Redesigning a small binder for bacterial ribonuclease VapC, one step at a time

The target is ribonuclease VapC from bacteria, and the binder is a small protein of 94 residues.

Target sequence, ribonuclease VapC: MAKWVLDASAVLALLANERGAEQVQAALGSAVISAVNLAEVLAKLSDRGATVAELRLVRTSLDIEVRSFGERAALRASTLRGTTKSFGLSIGDRACLALALEEGLPALTTDRAWSALDVGVDVRSLR

Starting binder sequence: DEDEIDRRIVNYASLLLVFQLHEKGIKLIEYDQSYDDETKTLTYTLVEEDKDGDEYTIVMSKNGVKVSGNGDDVDEIKKISDDAYADAKEAILN

Predicted complex (target, then binder):
Amino acid sequence: MAKWVLDASAVLALLANERGAEQVQAALGSAVISAVNLAEVLAKLSDRGATVAELRLVRTSLDIEVRSFGERAALRASTLRGTTKSFGLSIGDRACLALALEEGLPALTTDRAWSALDVGVDVRSLR
Amino acid sequence: DEDEIDRRIVNYASLLLVFQLHEKGIKLIEYDQSYDDETKTLTYTLVEEDKDGDEYTIVMSKNGVKVSGNGDDVDEIKKISDDAYADAKEAILN
């Protein structure tokens, strides 16, 4: 049973073993991530020179369930734009929040600014 | 239980290893893995770019890390893998 939704920053902290990584590691096995956020993580690694083989290894070693980002998720994410626009959130950030709303689960992030959001999501900042 | 903890350590060590190899500039042109759920053992086969296709095998289990290969980077990859394993173990057991 899923207990957490992870955003891309949380996964990146895990991979780099940065502050908060231990909390993300403890959440793995019971965490979900939007396919949009997974794509962001893999894109960041690719930008840093990761090969296709390395990207594949990260995906297979990352014990997390991936949720597709379909029409329902897109609509839910769009309803968040008005209330999150001033925070500069990306489409990936809104996809994470939309997934958390859909699942009724808290979201884990390293971005302390998320704690000021009033979007109906319990946000747990790793910082 | 112990089997779940062992699996988590191996999985996290593998994530840290991938990141550390990249940060150290050890660039792969091929990467493959297999996992044996009965023994909780993860085996990697790495092919290094620009080293005449040097190949390394990394085996991670509850007994730690073993690295073998035909290239000059065996010792460096062993060190990176040992550090990743130790870091993963500390993160999970603390």

Every structure and every effect on binding described here is computed from predicted structures; none has been measured in a laboratory.

The parent is the best design so far, and at first it is the starting binder. What happens in a step that combines Y12T+S14H, both in the binder's first helix? Y12 is a large aromatic residue and S14 a small polar one. The parent's modelled position on the target is too uncertain to say what either residue touches.

Prediction: The pair is predicted to be harmful, so the parent stays as it is. The new pose is no easier to read, and the contacts cannot explain the result. The two substitutions are made together, so neither can be blamed alone.

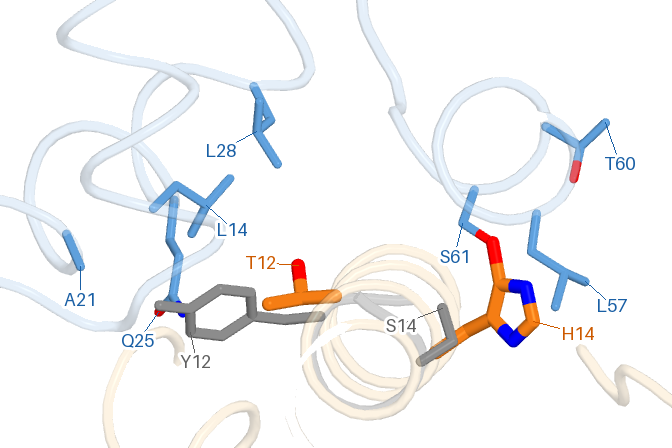
Close-up of Y12T and S14H, with the old side chains in gray, the new ones in orange and the target's residues in blue, including L14, Q25, L57 and S61. Throughout, dashed lines are the polar contacts of just the one model drawn; only those that persist from model to model count as bonds in the text.

What does V18T do, also in helix 1 of the binder? It exchanges a greasy side chain for one of similar size that carries a hydroxyl group. The parent's pose is still too uncertain to assign contacts to V18.

Prediction: This substitution is predicted to be harmless, with no clear gain or loss, and the parent is kept. No dependable contacts appear for T18. The similar size of the two side chains may be why so little changes, though that is only an inference.

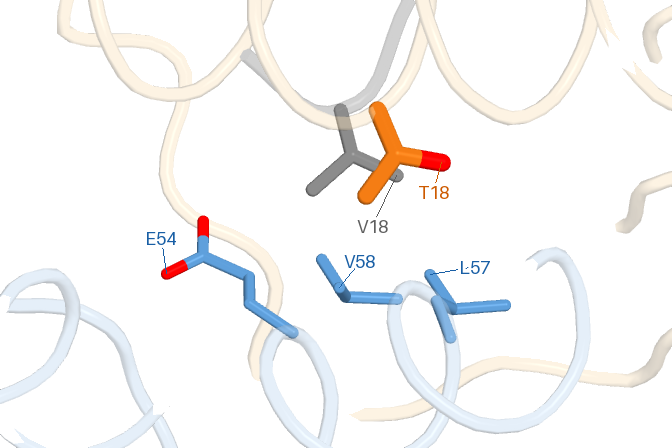
Close-up of V18T, with the target's E54, L57 and V58.

What if binder position 12 stays aromatic but becomes larger, through Y12W? The parent still has tyrosine here, and its contacts cannot yet be read.

Prediction: Y12W is predicted to be harmful, and the parent again stands. W12 has no dependable contacts either. Tryptophan's extra bulk may be hard to fit, but without a clear pose this remains a guess.

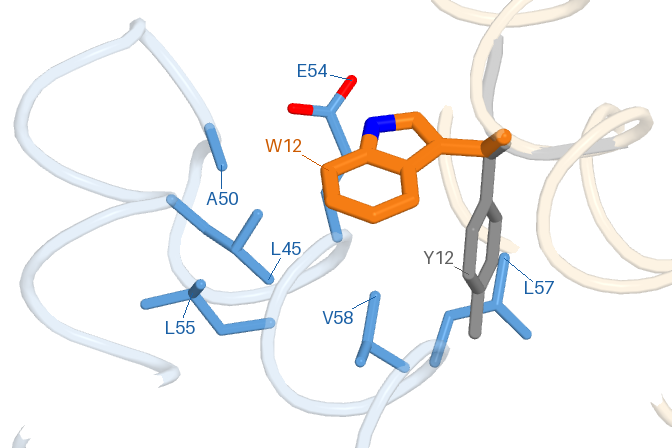
Close-up of Y12W, with the old binder laid onto the new pose and the target's L45, A50, E54, L55, L57 and V58 drawn.

How does the parent respond to V59I+K79R? V59 sits in the binder's third strand and K79 in its second helix. Both changes are conservative: one greasy residue replaces another, and one positive charge replaces another. What the old residues touch, if anything, is unclear.

Prediction: Together they are predicted to be helpful, and this design becomes the new parent. The modelled pose is now clear enough to read, yet neither I59 nor R79 keeps a steady contact with the target. The contacts therefore don't explain the gain, and it cannot be divided between the two.

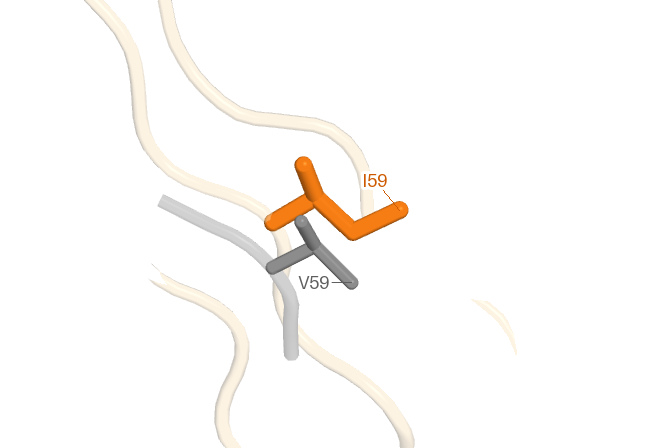
Close-up of V59I, where no target residue is close enough to be drawn.

What follows from L16Q+L28H, which puts polar side chains in place of two leucines? In the parent, L16 of helix 1 packs against the target's N17. L28, in the binder's first strand, forms hydrogen bonds through its own backbone to the target's T51 and E54, while also packing against E54.

Prediction: The combination is predicted to be strongly harmful, and the parent is retained. The pose is no longer dependable, so no new contacts can be named. Losing two greasy side chains is a plausible cause, but the step cannot show which loss matters more.

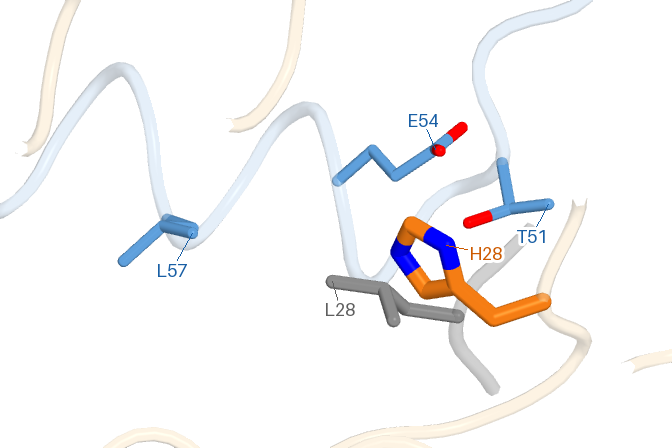
Close-up of L28H, with the target's T51, E54 and L57.

Can a polar chain without an aromatic ring serve at binder position 31? Y31Q tests this in strand 1. The parent's Y31 packs against the target's A53, R56 and L57, and makes a hydrogen bond to T60.

Prediction: Y31Q is predicted to be strongly harmful on its own, so the parent keeps its tyrosine. Q31 has no trustworthy pose. A likely reason is that glutamine offers less greasy surface to a neighborhood that includes the target's A53 and L57.

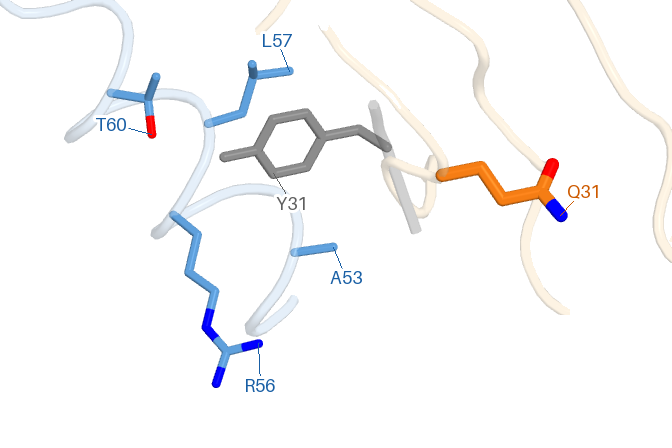
Close-up of Y31Q, with the variant laid onto the earlier design's pose and the target's A53, R56, L57 and T60 drawn.

What does a positive charge do at binder position 11, in helix 1? The substitution is N11K. In the parent, N11 makes only slight contact with the target's S61.

Prediction: N11K is predicted to be helpful, and it is carried forward. The side chain of K11 forms a hydrogen bond to the backbone of the target's T60 and lies against D63. Elsewhere, the binder's Y12 gains packing on the target's L28 and F19 gains packing on V58, while R8 loses a hydrogen bond to Q25, Y12 loses one to the backbone of L14, and F19 leaves A16. Attraction between the new positive charge and the negative D63 probably contributes.

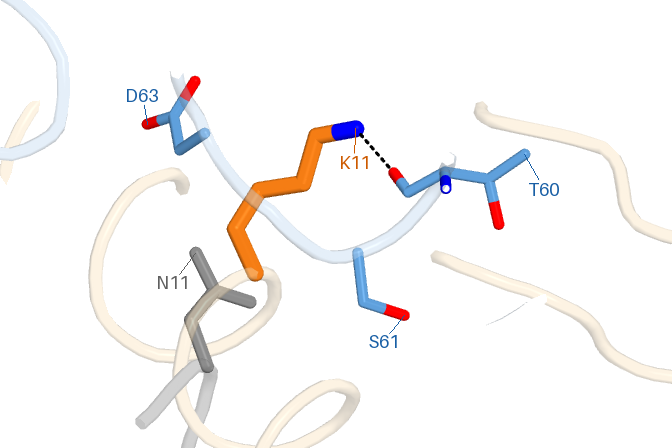
Close-up of N11K, with the target's T60, S61 and D63.

How does the new parent take three substitutions at once, R8W+F19M+I29W? R8 and F19 lie in helix 1 and I29 in strand 1. R8 has slight contact with the target's Q25, A26 and L28, F19 packs against L15, L45 and V58, and I29 only grazes A53.

Prediction: This trio is predicted to be strongly harmful, and none of it is kept. The pose becomes too uncertain to give contacts for the new residues. F19 has the most contact to lose, which makes its replacement by a non-aromatic side chain a suspect, but no variant tests it separately.

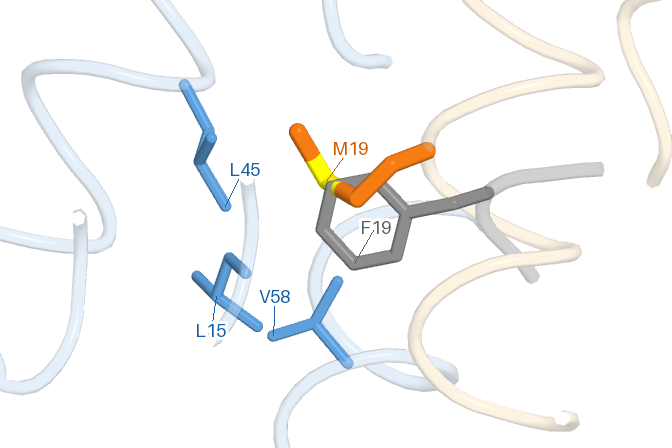
Close-up of F19M, with the target's L15, L45 and V58.

Does an aromatic ring suit binder position 16 in helix 1? L16F replaces one greasy side chain with a bulkier one. In this parent, L16 has no steady contact with the target.

Prediction: L16F is predicted to be harmful, and leucine remains in the parent. F16 gains no steady contact either. Nearby, the side chain of the binder's H22 picks up a hydrogen bond to the backbone of the target's R48 and packing on G49, but leaves E54; the binder's L28 gains a backbone hydrogen bond to E54. These changes don't account for the loss. The added bulk may disturb the binder itself, although the contacts cannot confirm it.

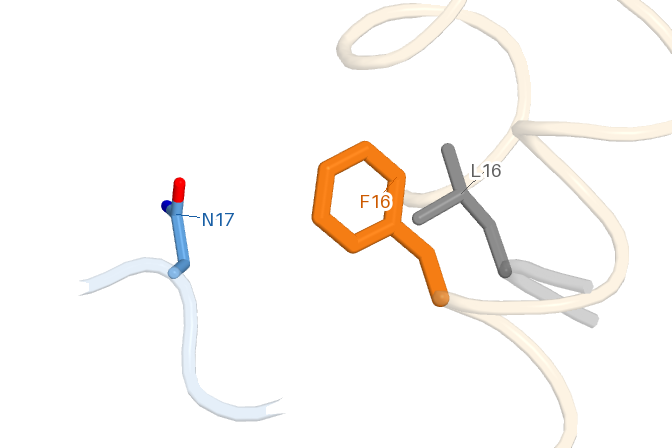
Close-up of L16F, with the target's N17.

What changes when a negative charge gives way to a greasy side chain in E30L? This residue is in the binder's first strand, and in the parent it has only a light touch on the target's A53.

Prediction: E30L is predicted to be harmful, so E30 stays. L30 does pack against the target's L57, and the binder's I29 now packs on A53. In exchange, F19 loses its packing on L45, and Y31 loses its packing on R56 and L57. The new greasy contact probably fails to repay those losses.

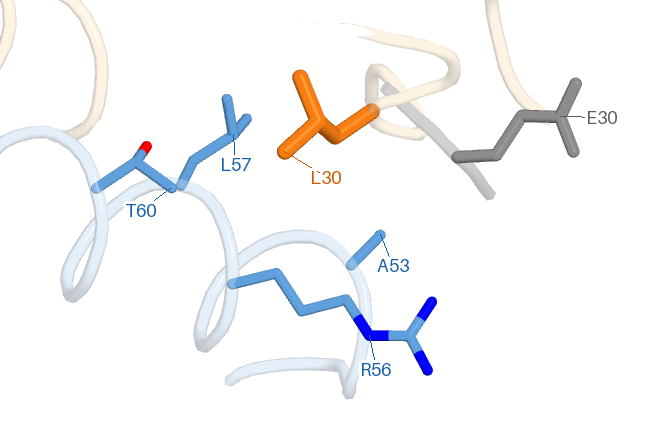
Close-up of E30L, with the target's A53, R56, L57 and T60.

What comes of Y31L+A91R? The first substitution removes an aromatic ring from strand 1, and the second puts a long, positively charged side chain in helix 2. The parent's Y31 packs against the target's R56 and L57, and A91 lightly meets Q25.

Prediction: The pair is predicted to be helpful and gives a new parent. L31 has no steady contact at this stage, whereas R91 forms a hydrogen bond to the target's N17. The binder's R8 regains a hydrogen bond to Q25, and E30 now packs on L57 and hydrogen-bonds to T60. Lost are Y12's packing on L28, S14's hydrogen bond to S61 and L15's packing on V58. The longer reach of R91 may help, but the gain belongs to the pair.

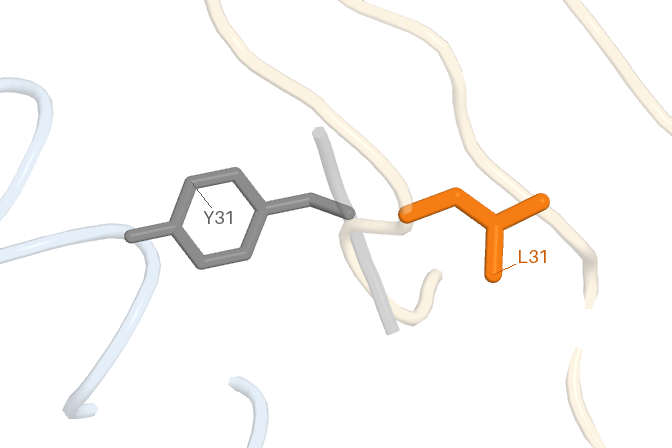
Close-up of Y31L, with the old binder laid onto the new pose and no target residue close enough to be drawn.

Can binder position 12 hold a positive charge? Y12R is the next substitution in helix 1. The parent's Y12 packs against the target's L14 and Q25.

Prediction: Y12R is predicted to be strongly harmful, and the parent is unchanged. No dependable contacts remain to describe. A charged side chain is probably a poor match for the greasy L14.

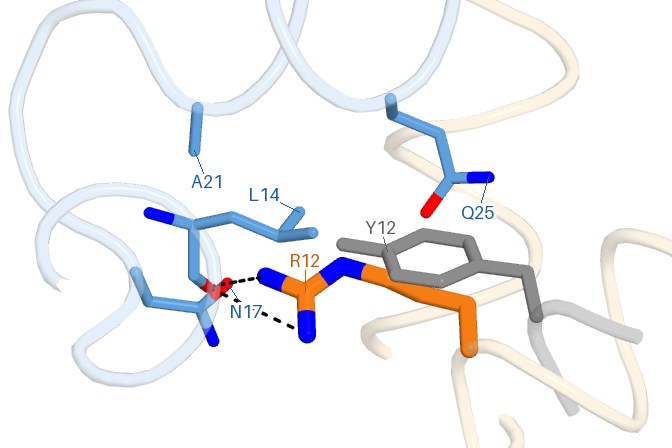
Close-up of Y12R, with the target's L14, N17, A21 and Q25.

Do small changes in side-chain length matter in V18L+E30D? The first lengthens a greasy side chain in helix 1, and the second shortens an acidic one in strand 1. In the parent, V18 packs on the target's L57, while E30 packs on L57 and T60 and hydrogen-bonds to T60.

Prediction: Made together, these are predicted to be strongly harmful, and neither is adopted. The pose is lost as a guide to contacts. Since greasiness and charge are both preserved, altered size is the likelier cause, at one position or both.

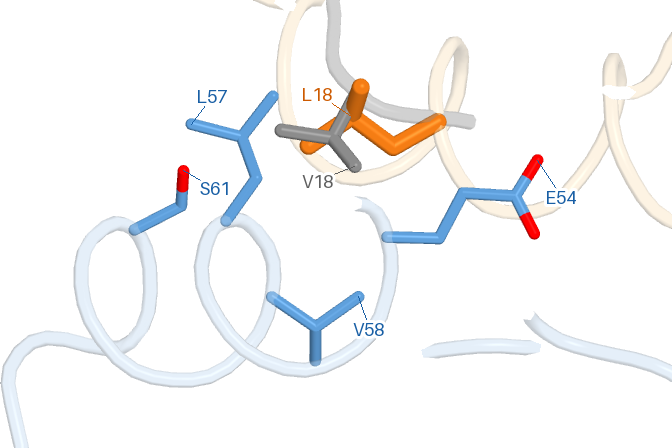
Close-up of V18L, with the target's E54, L57, V58 and S61.

What is the effect of Y12T+Y44H, which removes two tyrosines? Y12 in helix 1 packs against the target's L14 and Q25. Y44, in the binder's second strand, packs on L57 and makes a hydrogen bond to S61.

Prediction: The double substitution is predicted to be strongly harmful, leaving the parent in place. No reliable new contacts can be listed. Both tyrosines give up aromatic surface that meets the target, a reasonable explanation that still doesn't separate the two.

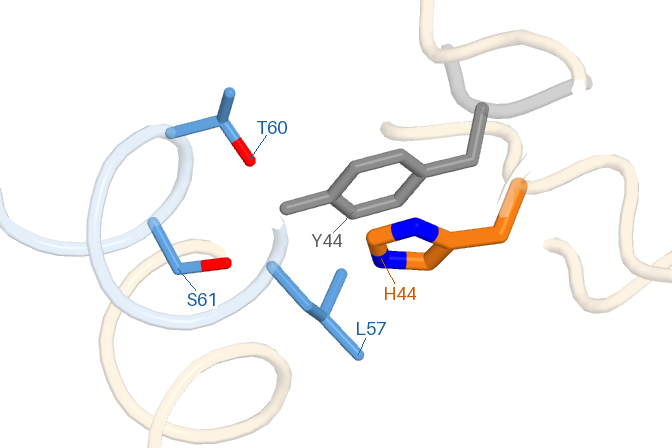
Close-up of Y44H, with the target's L57, T60 and S61.

How do S14A+T41V+K66E fare as a group? S14 lies in helix 1 and has slight contact with the target's S61. T41 in strand 2 and K66 in strand 4 have no steady contact with it.

Prediction: The group is predicted to be helpful, and all three substitutions enter the parent. A14 lightly meets the target's L57, while V41 and E66 still have no steady contact. The whole pose shifts: the binder's K11 now packs on S61 instead of D63, and L15 packs on L57 and V58. R7 loses a salt bridge with D63, and R8 loses its hydrogen bond to Q25. The better greasy packing of L15 may contribute, but the gain cannot be assigned to any one substitution.

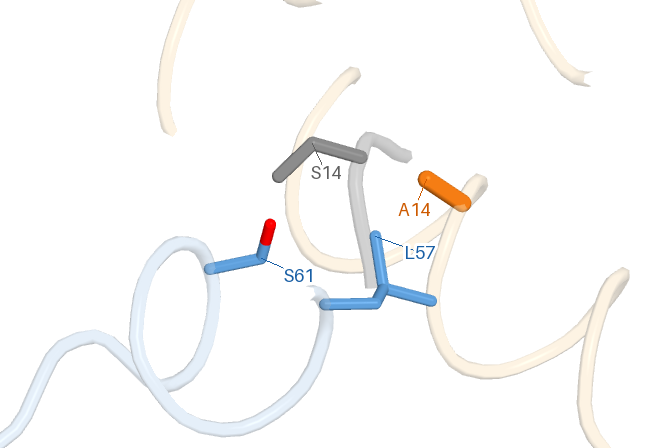
Close-up of S14A, with the target's L57 and S61.

Is the positive charge at binder position 7 needed now? R7Q removes it from helix 1. In the shifted pose, R7 has no steady contact with the target.

Prediction: R7Q is predicted to be harmless, making no clear difference, and the parent keeps R7. Q7 has no steady contact either, which fits the lack of effect.

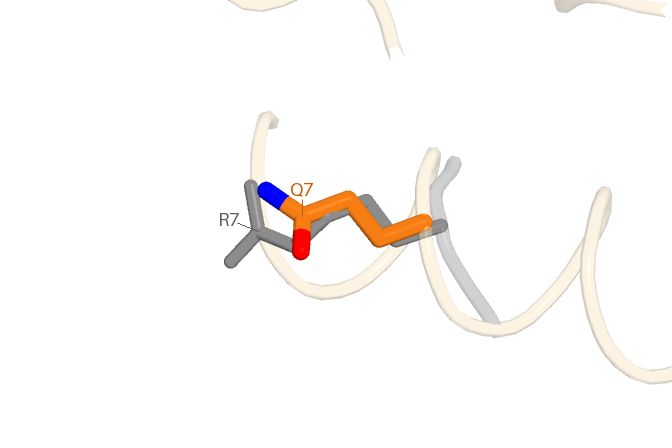
Close-up of R7Q, where no target residue is close enough to be drawn.

What happens when binder position 12 is cut back to a small, greasy side chain by Y12A? The parent's Y12 packs against the target's L14 and Q25.

Prediction: Y12A is predicted to be helpful, and it is carried forward. A12 has only slight contact with Q25, but the binder's R91 now packs against that same target residue. The smaller side chain may make room for R91, which would be a reason why giving up direct contact can pay.

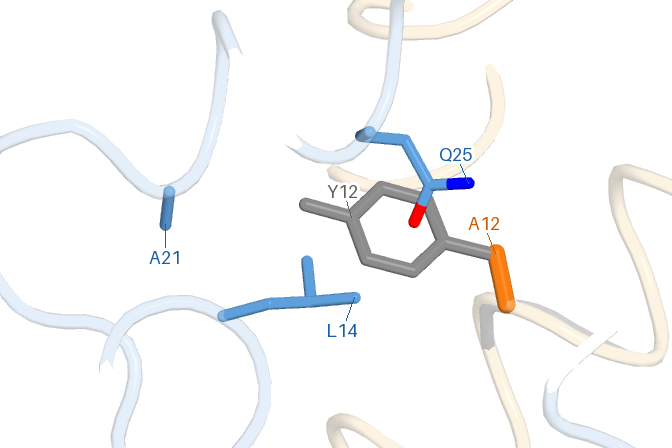
Close-up of Y12A, with the target's L14, A21 and Q25.

Which design is the overall best? It is the parent left by Y12A, and its predicted binding is far better than that of the starting binder. It carries N11K, Y12A, S14A, Y31L, T41V, V59I, K66E, K79R and A91R.

Best binder sequence: DEDEIDRRIVKAAALLLVFQLHEKGIKLIELDQSYDDETKVLTYTLVEEDKDGDEYTIIMSKNGVEVSGNGDDVDEIKRISDDAYADAKERILN

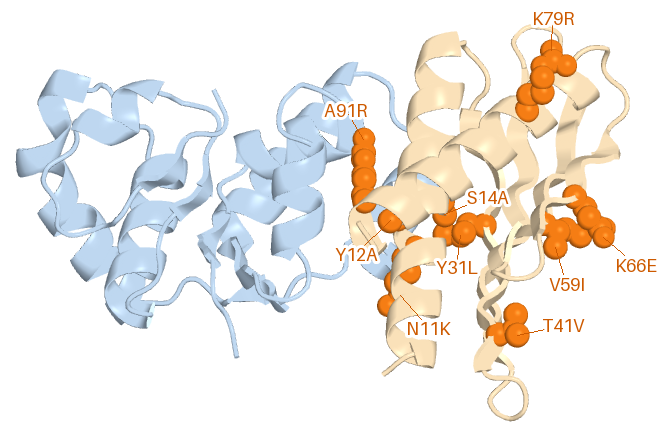
The whole final complex, with the target in pale blue, the binder in pale orange and the side chains that differ from the start shown as orange spheres.

What does this target want from a binder? The predictions favor a greasy face on helix 1. There, the binder's L15, V18 and F19 pack around the target's L15, L45, L57 and V58. L16 packs on N17, and both substitutions tried there go with losses, though L16Q is tested only alongside L28H. Threonine at position 18 seems harmless in the early, uncertain pose, while the losses seen with V18L and F19M come from combined steps.

At the edges of that face, the predictions favor polar or positive side chains. K11 forms a salt bridge with the target's D63, and N11K is helpful alone. R91 hydrogen-bonds to N17 and packs on E22 and Q25, although A91R arrives together with Y31L. H22 hydrogen-bonds to E54 and to the backbone of R48. Position 12 favors small and greasy: alanine helps, whereas tryptophan and arginine each hurt alone.

On the strands, L28 hydrogen-bonds through its backbone to T51 and E54, and its side chain adds packing. L31 packs on R56 and L57 in the final pose; glutamine there is strongly harmful. Y44 packs on L57 and hydrogen-bonds to S61, and Q33 hydrogen-bonds to T60. Glutamate is the better choice at position 30, since leucine hurts.

What is best avoided? The predictions disfavor polar replacements in the greasy contacts and extra bulk at positions 12 and 16. Another negative charge near the target's E54 also looks unwise, because the binder's E48 already sits close to it, though no step tests that residue.